# Fitting a minibinder to a Rhizobium helix-turn-helix protein

Let's begin with the surface the binder covers. Near the N-terminus of our target, a helix-turn-helix protein from Rhizobium sp. BK376, a proline-rich stretch runs into a helix bearing alanines, larger hydrophobic residues and arginines. Beside it lies a strand from much later in the chain.

Here is the target: MPPPPLLRAARAILGLTQIQLGEKSGVAHTTVRRLEQSVADVKPETAYKLVLAFSELGIEFARPAAGVGWRLSLRTDKR

And here is our starting binder, 87 residues long: MLEKVLDKVFEKLPNFSEEQRKQLKKIIEEKVDYFKKKNPGASEKELLSMTFDDDEFLRAMFIFFAENGASEIYGEIIDLMNSVVAQ

The predicted pose of the binder on its target:
Amino acid sequence: MPPPPLLRAARAILGLTQIQLGEKSGVAHTTVRRLEQSVADVKPETAYKLVLAFSELGIEFARPAAGVGWRLSLRTDKR
Amino acid sequence: MLEKVLDKVFEKLPNFSEEQRKQLKKIIEEKVDYFKKKNPGASEKELLSMTFDDDEFLRAMFIFFAENGASEIYGEIIDLMNSVVAQ
């Protein structure tokens, strides 16, 4: 699960409100708000729904690897 | 605190020109000033936290990094800025 600042950045890049992201992901907007404010235990299903929704909207997250922190990218050509 | 944030960010962007550094600093400072005018009693830490959470700022930073060939490091920079403020 990406850290709170990256979740907020991804949503902002897409131009979505927390409510709209909730609608598109099937995650309650109050849960979206909570995850953007602090690192919290999140159920695997909720994390999966959010990451999947971002992926469908063109946002990809890459986990930290040797010497590289979390990465965020936007696809401009989705098939 | 802002100087500390900028120093850390520029360490991650060694190939940015002087003009690129000035423009990045300008993007951050303009949004900080916006929040300072709306919150005259706020601490620098509070102003930076407001700035780095702002949707308009986050989009402007993304566009700037993409325009300057640095889109791949955008996420690391956002995370870095927030971590420095949290200290």
């Amino acid at each position: 699960m990406p850290p709170p600042p990256l979740l907020r950045a991804a949503r902002a890049i897409l131009g979505l409100t927390q409510i709209q992201l909730g609608e598109k992901s099937g995650v309650a907007h109050t849960t979206v708000r909570r995850l953007e404010q602090s690192v919290a235990d999140v159920k695997p299903e909720t994390a999966y729904k959010l990451v999947l929704a971002f992926s469908e909207l063109g946002i990809e997250f890459a986990r930290p690897a040797a010497g590289v922190g979390w990465r965020l990218s936007l696809r401009t050509d989705k098939r | 605190m802002l100087e500390k944030v900028l120093d850390k960010v520029f360490e991650k962007l060694p190939n940015f020109s002087e003009e690129q550094r000035k423009q990045l600093k300008k993007i951050i400072e303009e949004k900080v000033d916006y929040f300072k005018k709306k919150n005259p009693g706020a601490s620098e830490k509070e102003l930076l936290s407001m700035t780095f959470d702002d949707d308009e700022f986050l989009r402007a930073m993304f566009i700037f990094f993409a325009e300057n060939g640095a889109s791949e490091i955008y996420g690391e920079i956002i995370d870095l800025m927030n971590s420095v403020v949290a200290q």

The binder meets this surface with helices 4 and 5 and a little of helix 3. All the structures are computed, and every effect on binding comes from a calculation rather than an experiment. At each step, a script makes replacements in the binder, and we compare the result with the best design so far, which we call the baseline.

## Step 1: p.Asp53Leu + p.Asp55Leu + p.Leu58Thr

The binder's Asp53, in helix 3, forms a salt bridge with the target's Arg8. In helix 4, Asp55 pairs with target Arg11 and rests on Ala12, while Leu58 lies against target Arg8, Ala9 and Ala12.

The predicted effect on binding is strongly negative. The model cannot place this variant reliably, so we have no new contacts to inspect. Removing the acidic partners of the arginines while shrinking a hydrophobic side chain could be costly, but we cannot divide the blame.

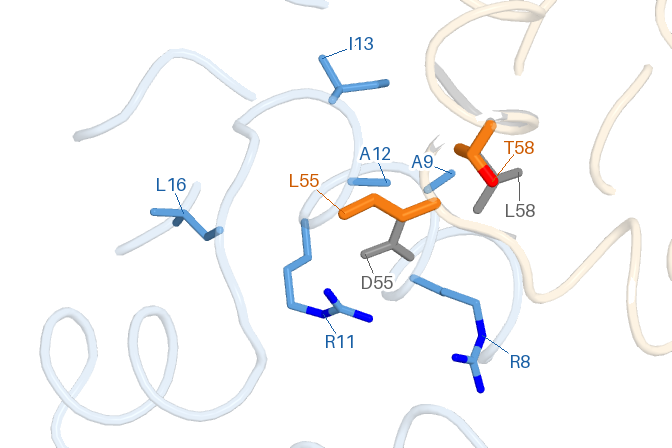
Binder p.Leu58Thr + p.Asp55Leu, laid onto the baseline pose near target Arg8, Arg11 and Ala12, with old side chains gray, new ones orange and target residues blue. Only one of the repeated predictions is pictured each time, with dashes for its possible hydrogen bonds; some don't hold up in repeat predictions, and the text doesn't count them.

## Step 2: p.Leu58Ile + p.Glu76Asp + p.Asn82Pro

Leu58 again covers the target's Arg8, Ala9 and Ala12. Over in helix 5, the binder's Glu76 contacts target Val68 and hydrogen-bonds to the backbone of Gly69, and Asn82 leans on target Pro5.

As for this trio, the binder ends up binding far worse in the prediction, with no trustworthy pose. Proline interrupts a helix's backbone hydrogen bonds, which makes it a suspect, though the other replacements may contribute.

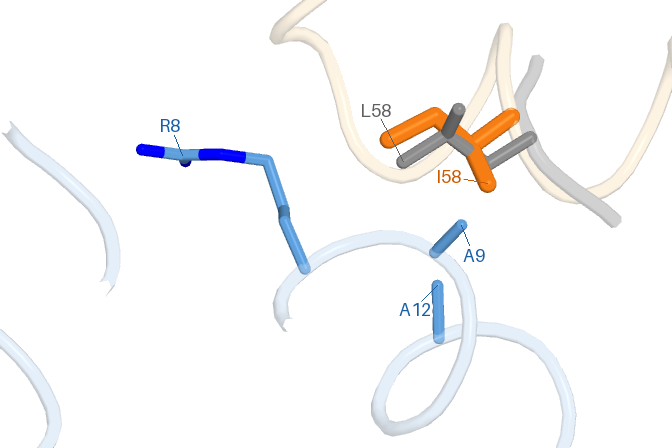
Binder p.Leu58Ile beside target Arg8, Ala9 and Ala12.

## Step 3: p.Asp79Leu

The binder's Asp79, in helix 5, only grazes the target's Pro3 and Pro5.

Against the baseline, this replacement is predicted to win on binding. Leu79 settles against both prolines and also reaches target Leu6 and Trp70. That patch is largely nonpolar, so it probably prefers a hydrophobic side chain to a carboxylate that would rather stay in water. We carry Leu79 forward in a new baseline.

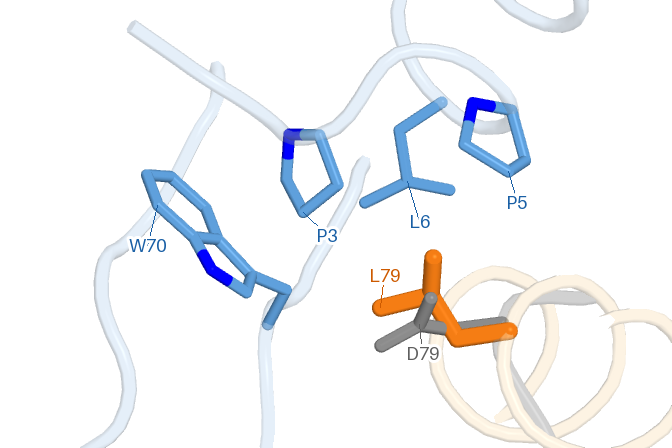
Binder p.Asp79Leu among target Pro3, Pro5, Leu6 and Trp70.

## Step 4: p.Glu72Asp + p.Glu76Ile + p.Leu79Ala

All of these fall in helix 5. The binder's Glu72 brushes target Arg71, Glu76 hydrogen-bonds to target Gly69, and Leu79 covers the patch we just met.

The computed effect on binding is heavily negative, and no dependable pose emerges. Alanine is probably too short to do leucine's job, and isoleucine has no side-chain group for hydrogen bonding, but neither is tested alone here.

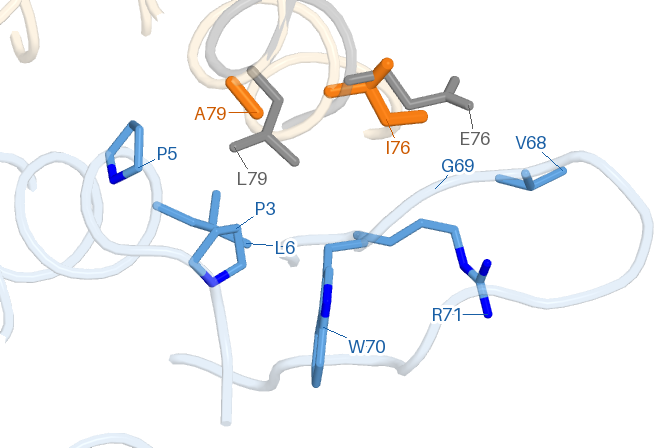
Binder p.Leu79Ala + p.Glu76Ile near target Pro5, Leu6, Gly69 and Trp70.

## Step 5: p.Phe62Leu + p.Tyr74Lys + p.Ile78Thr

The binder's Phe62, in helix 4, sits against target Ile13 and Leu74. In helix 5, Tyr74 covers target Ala9 and Ile13, and Ile78 meets target Pro5 and Leu6.

With these replacements, the binder is expected to bind much worse, and its position on the target becomes uncertain. Losing both aromatic rings while adding polar groups plausibly spoils the match to this hydrophobic surface.

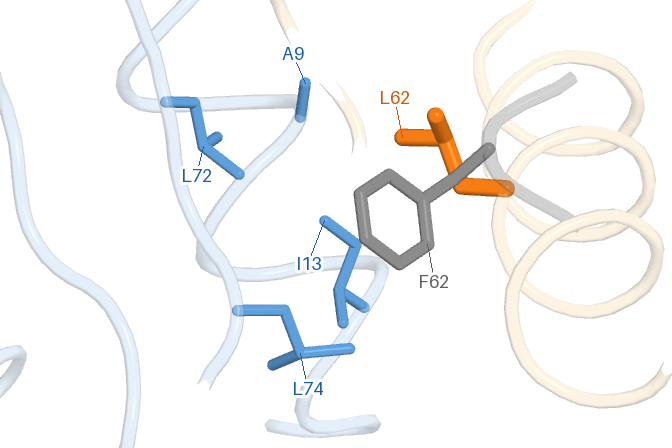
Binder p.Phe62Leu near target Ala9, Ile13, Leu72 and Leu74.

## Step 6: p.Gly75Ile

The binder's Gly75, in helix 5, has no side chain and makes only glancing contact with target Leu6 and Trp70.

Against the baseline, isoleucine loses on predicted binding by a wide margin. It does contact target Leu6, Trp70 and Leu72, but the binder's Glu76 lets go of target Gly69, and Ile78 leaves target Pro5. A bulky, branched side chain may be wedging the helix out of its seat. Notice that new contacts at one position need not improve the whole interface.

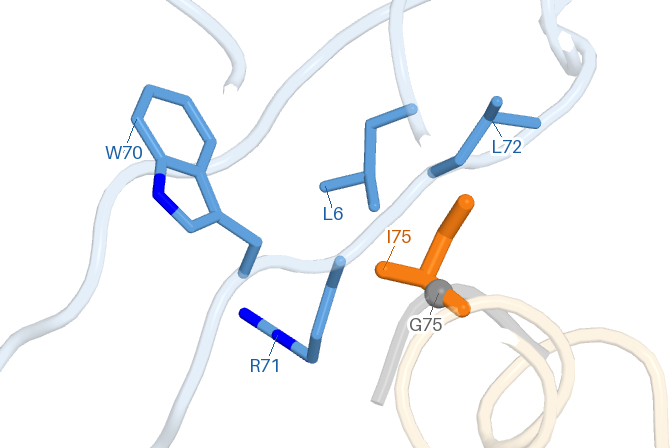
Binder p.Gly75Ile beside target Leu6, Trp70, Arg71 and Leu72.

## Step 7: p.Val32Tyr

Now we move to helix 2, where the binder's Val32 has no lasting contact with the target.

The modelled effect on binding is neutral. Tyrosine makes no steady contact either, presumably because even its large ring is too far away. We keep valine.

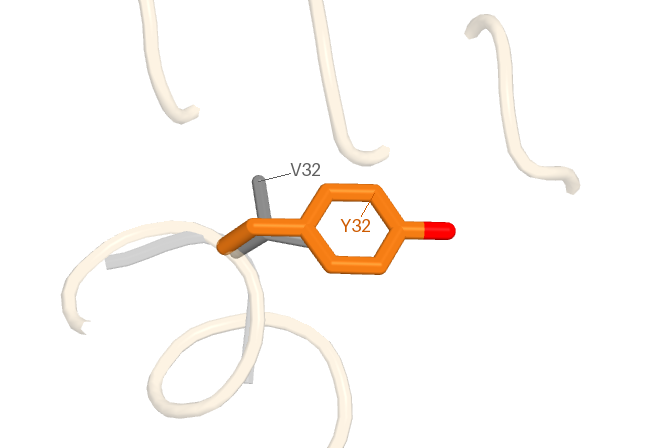
Binder p.Val32Tyr, with no target residue close enough to draw.

## Step 8: p.Lys4Glu

The binder's Lys4 lies in helix 1, clear of the target.

As for this charge reversal, the binder is predicted to bind about as well as before. Glutamate also stays out of reach, which probably explains why the charge matters so little. The baseline stands.

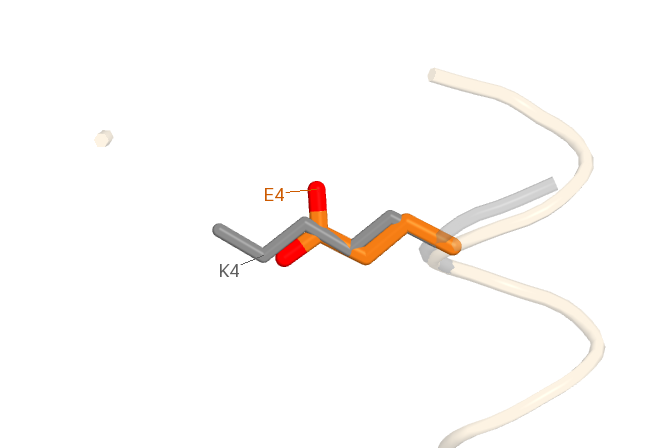
Binder p.Lys4Glu, with no target residue nearby.

## Step 9: p.Leu79Ile

Back in helix 5, the binder's Leu79 nestles among target Pro3, Pro5, Leu6 and Trp70.

Against the baseline, isoleucine likely ties on predicted binding. It keeps target Pro3 and Trp70 but gives up the others. The binder's Ile78 also slips off target Leu6, while Arg59 gains contact with target Ile13. Hydrophobic bulk of this size seems to matter more than the exact branching. Leucine stays.

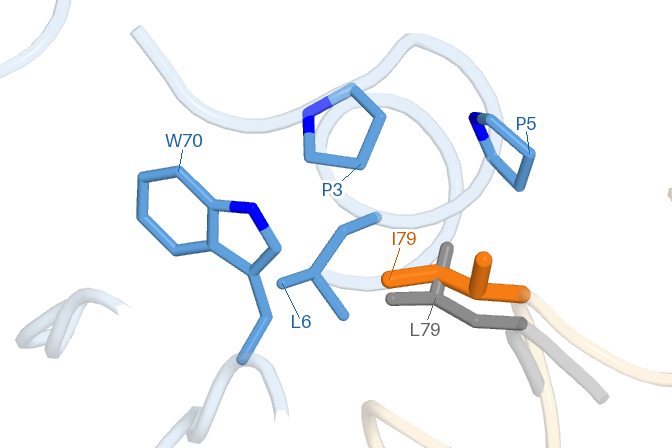
Binder p.Leu79Ile among target Pro3, Pro5, Leu6 and Trp70.

## Step 10: p.Leu58Val + p.Tyr74Leu + p.Asn82Asp

Recall that the binder's Leu58 spans target Arg8, Ala9 and Ala12, Tyr74 covers target Ala9 and Ile13, and Asn82 touches target Pro5.

The predicted effect on binding is sharply negative. Val58 keeps the alanines but falls short of Arg8, and Leu74 of the binder only skims target Ile13. Asp82 stays on target Pro5, and Ile78 picks up target Ala9. Thinner coverage of the target helix is a reasonable explanation, though we cannot pin it on one replacement.

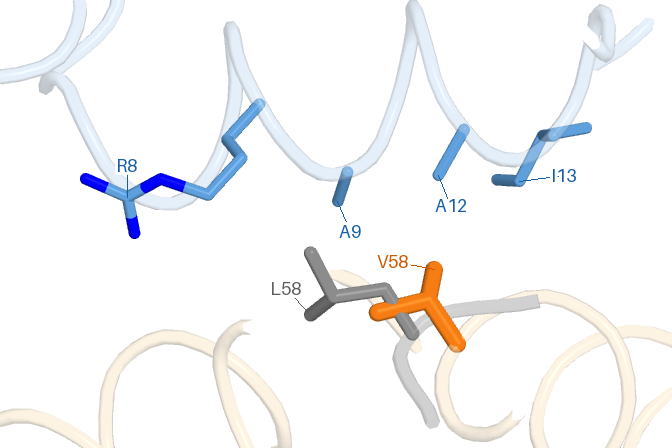
Binder p.Leu58Val against target Arg8, Ala9, Ala12 and Ile13.

## Step 11: p.Phe62Val + p.Ile78Trp + p.Leu79Phe

The binder's Phe62 rests on target Ile13 and Leu74, while Ile78 and Leu79 share target Pro5 and Leu6, with Leu79 also reaching target Pro3 and Trp70.

Here the binder ends up with far weaker computed binding and no convincing placement. Every new residue is hydrophobic, so shape may be the trouble: a gap in helix 4, crowding in helix 5, or both.

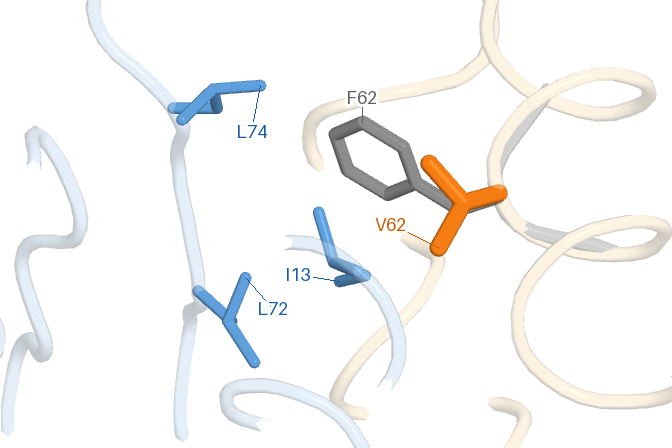
Binder p.Phe62Val, laid onto the baseline pose near target Ile13, Leu72 and Leu74.

## Step 12: p.Lys36Arg

The binder's Lys36, in helix 2, holds no regular contact with the target.

Against the baseline, arginine comes out level on predicted binding. It preserves the positive charge and likewise stays off the interface, so there is probably little for the target to notice. We keep lysine.

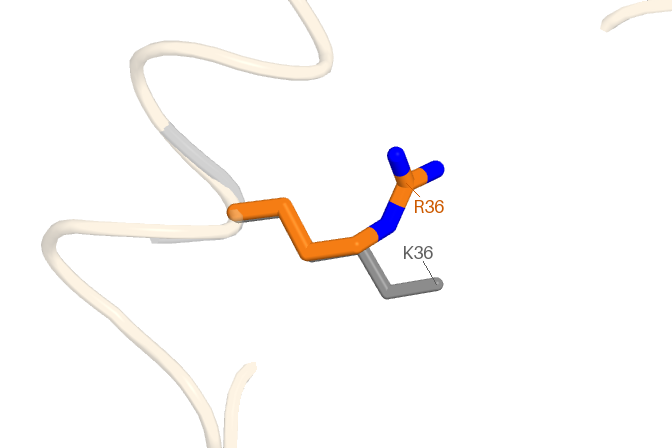
Binder p.Lys36Arg, with no target residue within drawing range.

## Step 13: p.Leu58Thr + p.Ile78Met + p.Leu79Val

The binder's Leu58 covers target Arg8, Ala9 and Ala12. Ile78 and Leu79 both lie on target Pro5 and Leu6, and Leu79 extends to target Pro3 and Trp70.

The expected effect on binding is strongly negative. Thr58 loses the arginine, Met78 just grazes the target's Pro5, and Val79 retains only target Leu6. The binder's Glu76 gains a backbone-to-backbone hydrogen bond with target Trp70, but that apparently cannot offset the combined loss of packing.

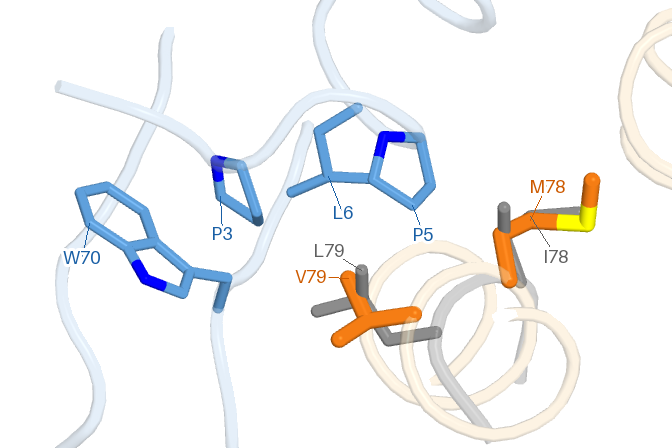
Binder p.Leu79Val + p.Ile78Met near target Pro3, Pro5, Leu6 and Trp70.

## Step 14: p.Phe62Leu

This time the binder's Phe62, whose ring meets target Ile13 and Leu74, changes alone.

As for this replacement, the binder is predicted to bind far worse. Yet leucine touches the same target residues. Elsewhere, the binder's Leu58, Glu76 and Ile78 lose packing with target Arg8, Gly69 and Leu6 respectively, while Asn82 gains a hydrogen bond to target Arg8. The broad ring may fill space that a smaller side chain cannot, helping to seat both helices. This replacement could by itself account for much of step 5.

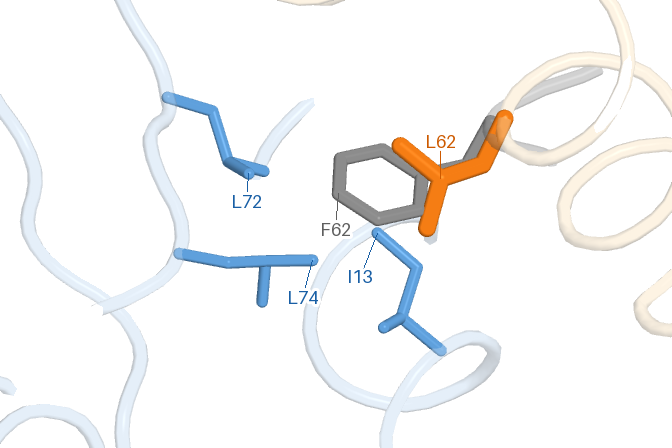
Binder p.Phe62Leu beside target Ile13, Leu72 and Leu74.

## Step 15: p.Glu72Asp

The binder's Glu72, in helix 5, makes only fleeting contact with target Arg71.

Against the baseline, aspartate likely ties on modelled binding. It keeps the charge and the faint contact, suggesting that length matters little here and that the loss in step 4 comes from the other replacements. Glutamate remains.

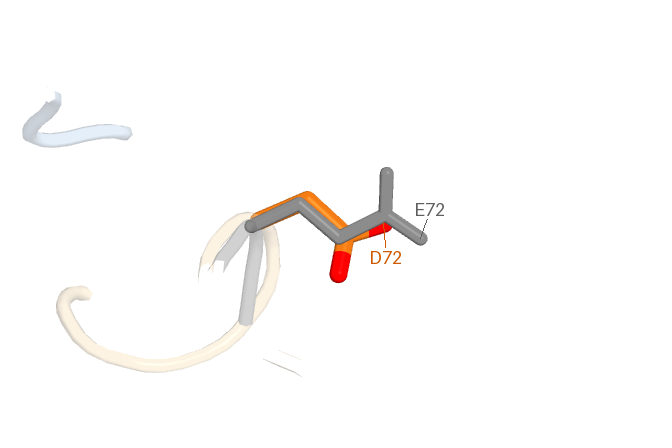
Binder p.Glu72Asp, with no target residue near enough to be drawn.

## Step 16: p.Asp53Glu

In helix 3, the binder's Asp53 lies against target Arg8 and forms a salt bridge with it.

The predicted effect on binding is neutral. Glutamate still touches the arginine, but the salt bridge is gone. That pairing therefore seems to contribute little, perhaps because water competes for both charges. We stay with aspartate.

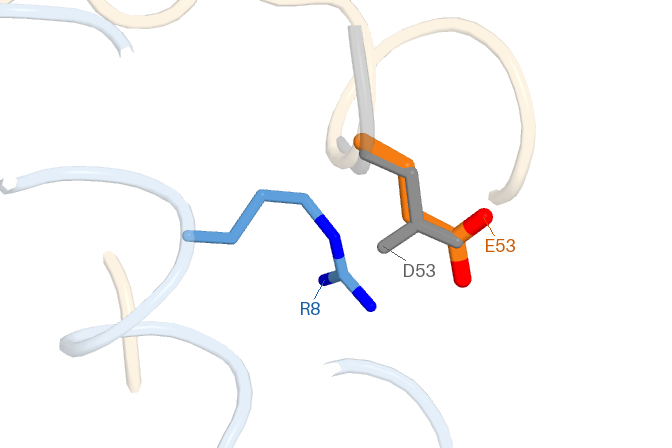
Binder p.Asp53Glu next to target Arg8.

## Step 17: p.Arg59Met + p.Glu72Leu + p.Glu76Leu

In the current baseline, the binder's Arg59, in helix 4, lightly touches target Ala12 and Ile13. Glu72 brushes target Arg71, and Glu76 hydrogen-bonds to the backbone of target Gly69.

With this set, the binder ends up binding much worse in the model, which finds no reliable arrangement for the pair. Charged residues have all given way to nonpolar ones, but the mostly light contacts they made do not explain so large a loss.

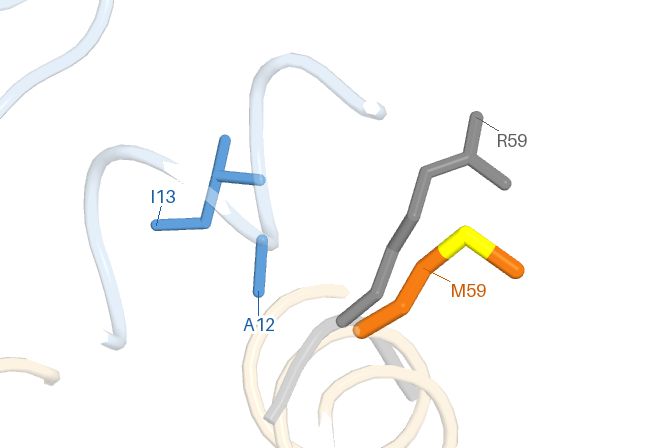
Binder p.Arg59Met, laid onto the baseline pose near target Ala12 and Ile13.

## Step 18: p.Glu76Phe

Now the binder's Glu76 changes alone. It rests against target Gly69 and accepts a hydrogen bond from that residue's backbone.

Against the baseline, phenylalanine is predicted to tie on binding. The hydrogen bond disappears, the ring only skims target Trp70, and the binder's Ile78 leaves target Pro5. So that bond looks dispensable, and its loss alone is unlikely to explain steps 4, 6 or 17. We retain glutamate.

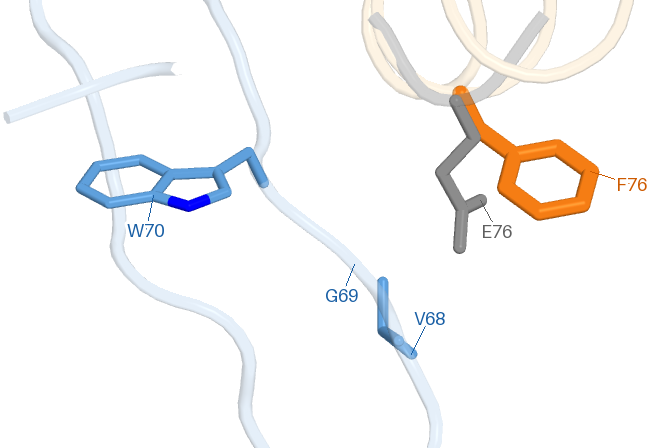
Binder p.Glu76Phe near target Val68, Gly69 and Trp70.

## Step 19: p.Asp53Asn + p.Gly75Ala + p.Asn82His

The binder's Asp53 has its salt bridge to target Arg8, Gly75 sits lightly over target Leu6 and Trp70, and Asn82 leans on target Pro5.

The predicted effect on binding is positive, and this becomes the baseline. Asn53 touches the arginine without a salt bridge, His82 stays on the proline, and Ala75 fits against target Leu6, Trp70 and Arg71. The binder's Arg59 gains a hydrogen bond to the backbone of target Ile13, while Ile78 loses target Pro5. Alanine favors helices, and its methyl group may fit where isoleucine is too bulky, but the credit belongs to the set as a whole.

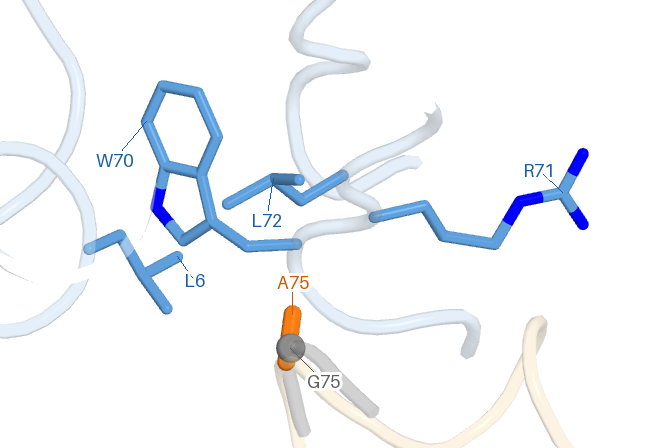
Binder p.Gly75Ala beside target Leu6, Trp70, Arg71 and Leu72.

## What this target wants from a binder

Our best design carries p.Asp53Asn + p.Gly75Ala + p.Asp79Leu + p.Asn82His. It has a confidently modelled interface and is predicted to bind far better than the starting design.

Here is its sequence: MLEKVLDKVFEKLPNFSEEQRKQLKKIIEEKVDYFKKKNPGASEKELLSMTFNDDEFLRAMFIFFAENGASEIYAEIILLMHSVVAQ

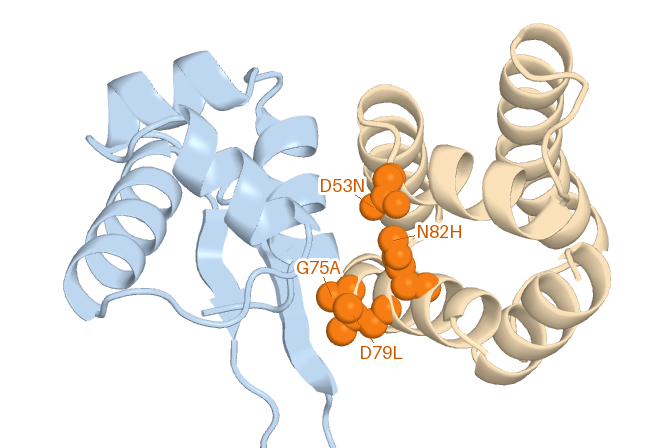
The whole final complex, with the target pale blue, the binder pale orange and side chains that differ from the start as orange spheres.

The predictions favor a closely fitted hydrophobic face on helices 4 and 5. The clearest preferences are the aromatic ring of binder Phe62 against target Ile13 and Leu74, and leucine or isoleucine at binder position 79 over target Pro3 and Trp70. Binder position 75 appears to need a small residue, with alanine in the best design. The binder's Leu58, Tyr74 and Ile78 complete the face and look worth keeping, although they are only ever replaced alongside other residues.

Around the edge, the predictions are more permissive. The best design keeps binder Asp55 paired with target Arg11, Arg59 bonded to the target backbone and His82 on target Pro5, though none is tested alone. The salt bridge at binder position 53 and the hydrogen bond at 76 each seem optional, and the replacements tried in helices 1 and 2 make little difference.

What the predictions discourage is shrinking the ring at binder position 62, forcing bulk into 75, leaving an acid at 79, or stripping several packing or charged residues at once.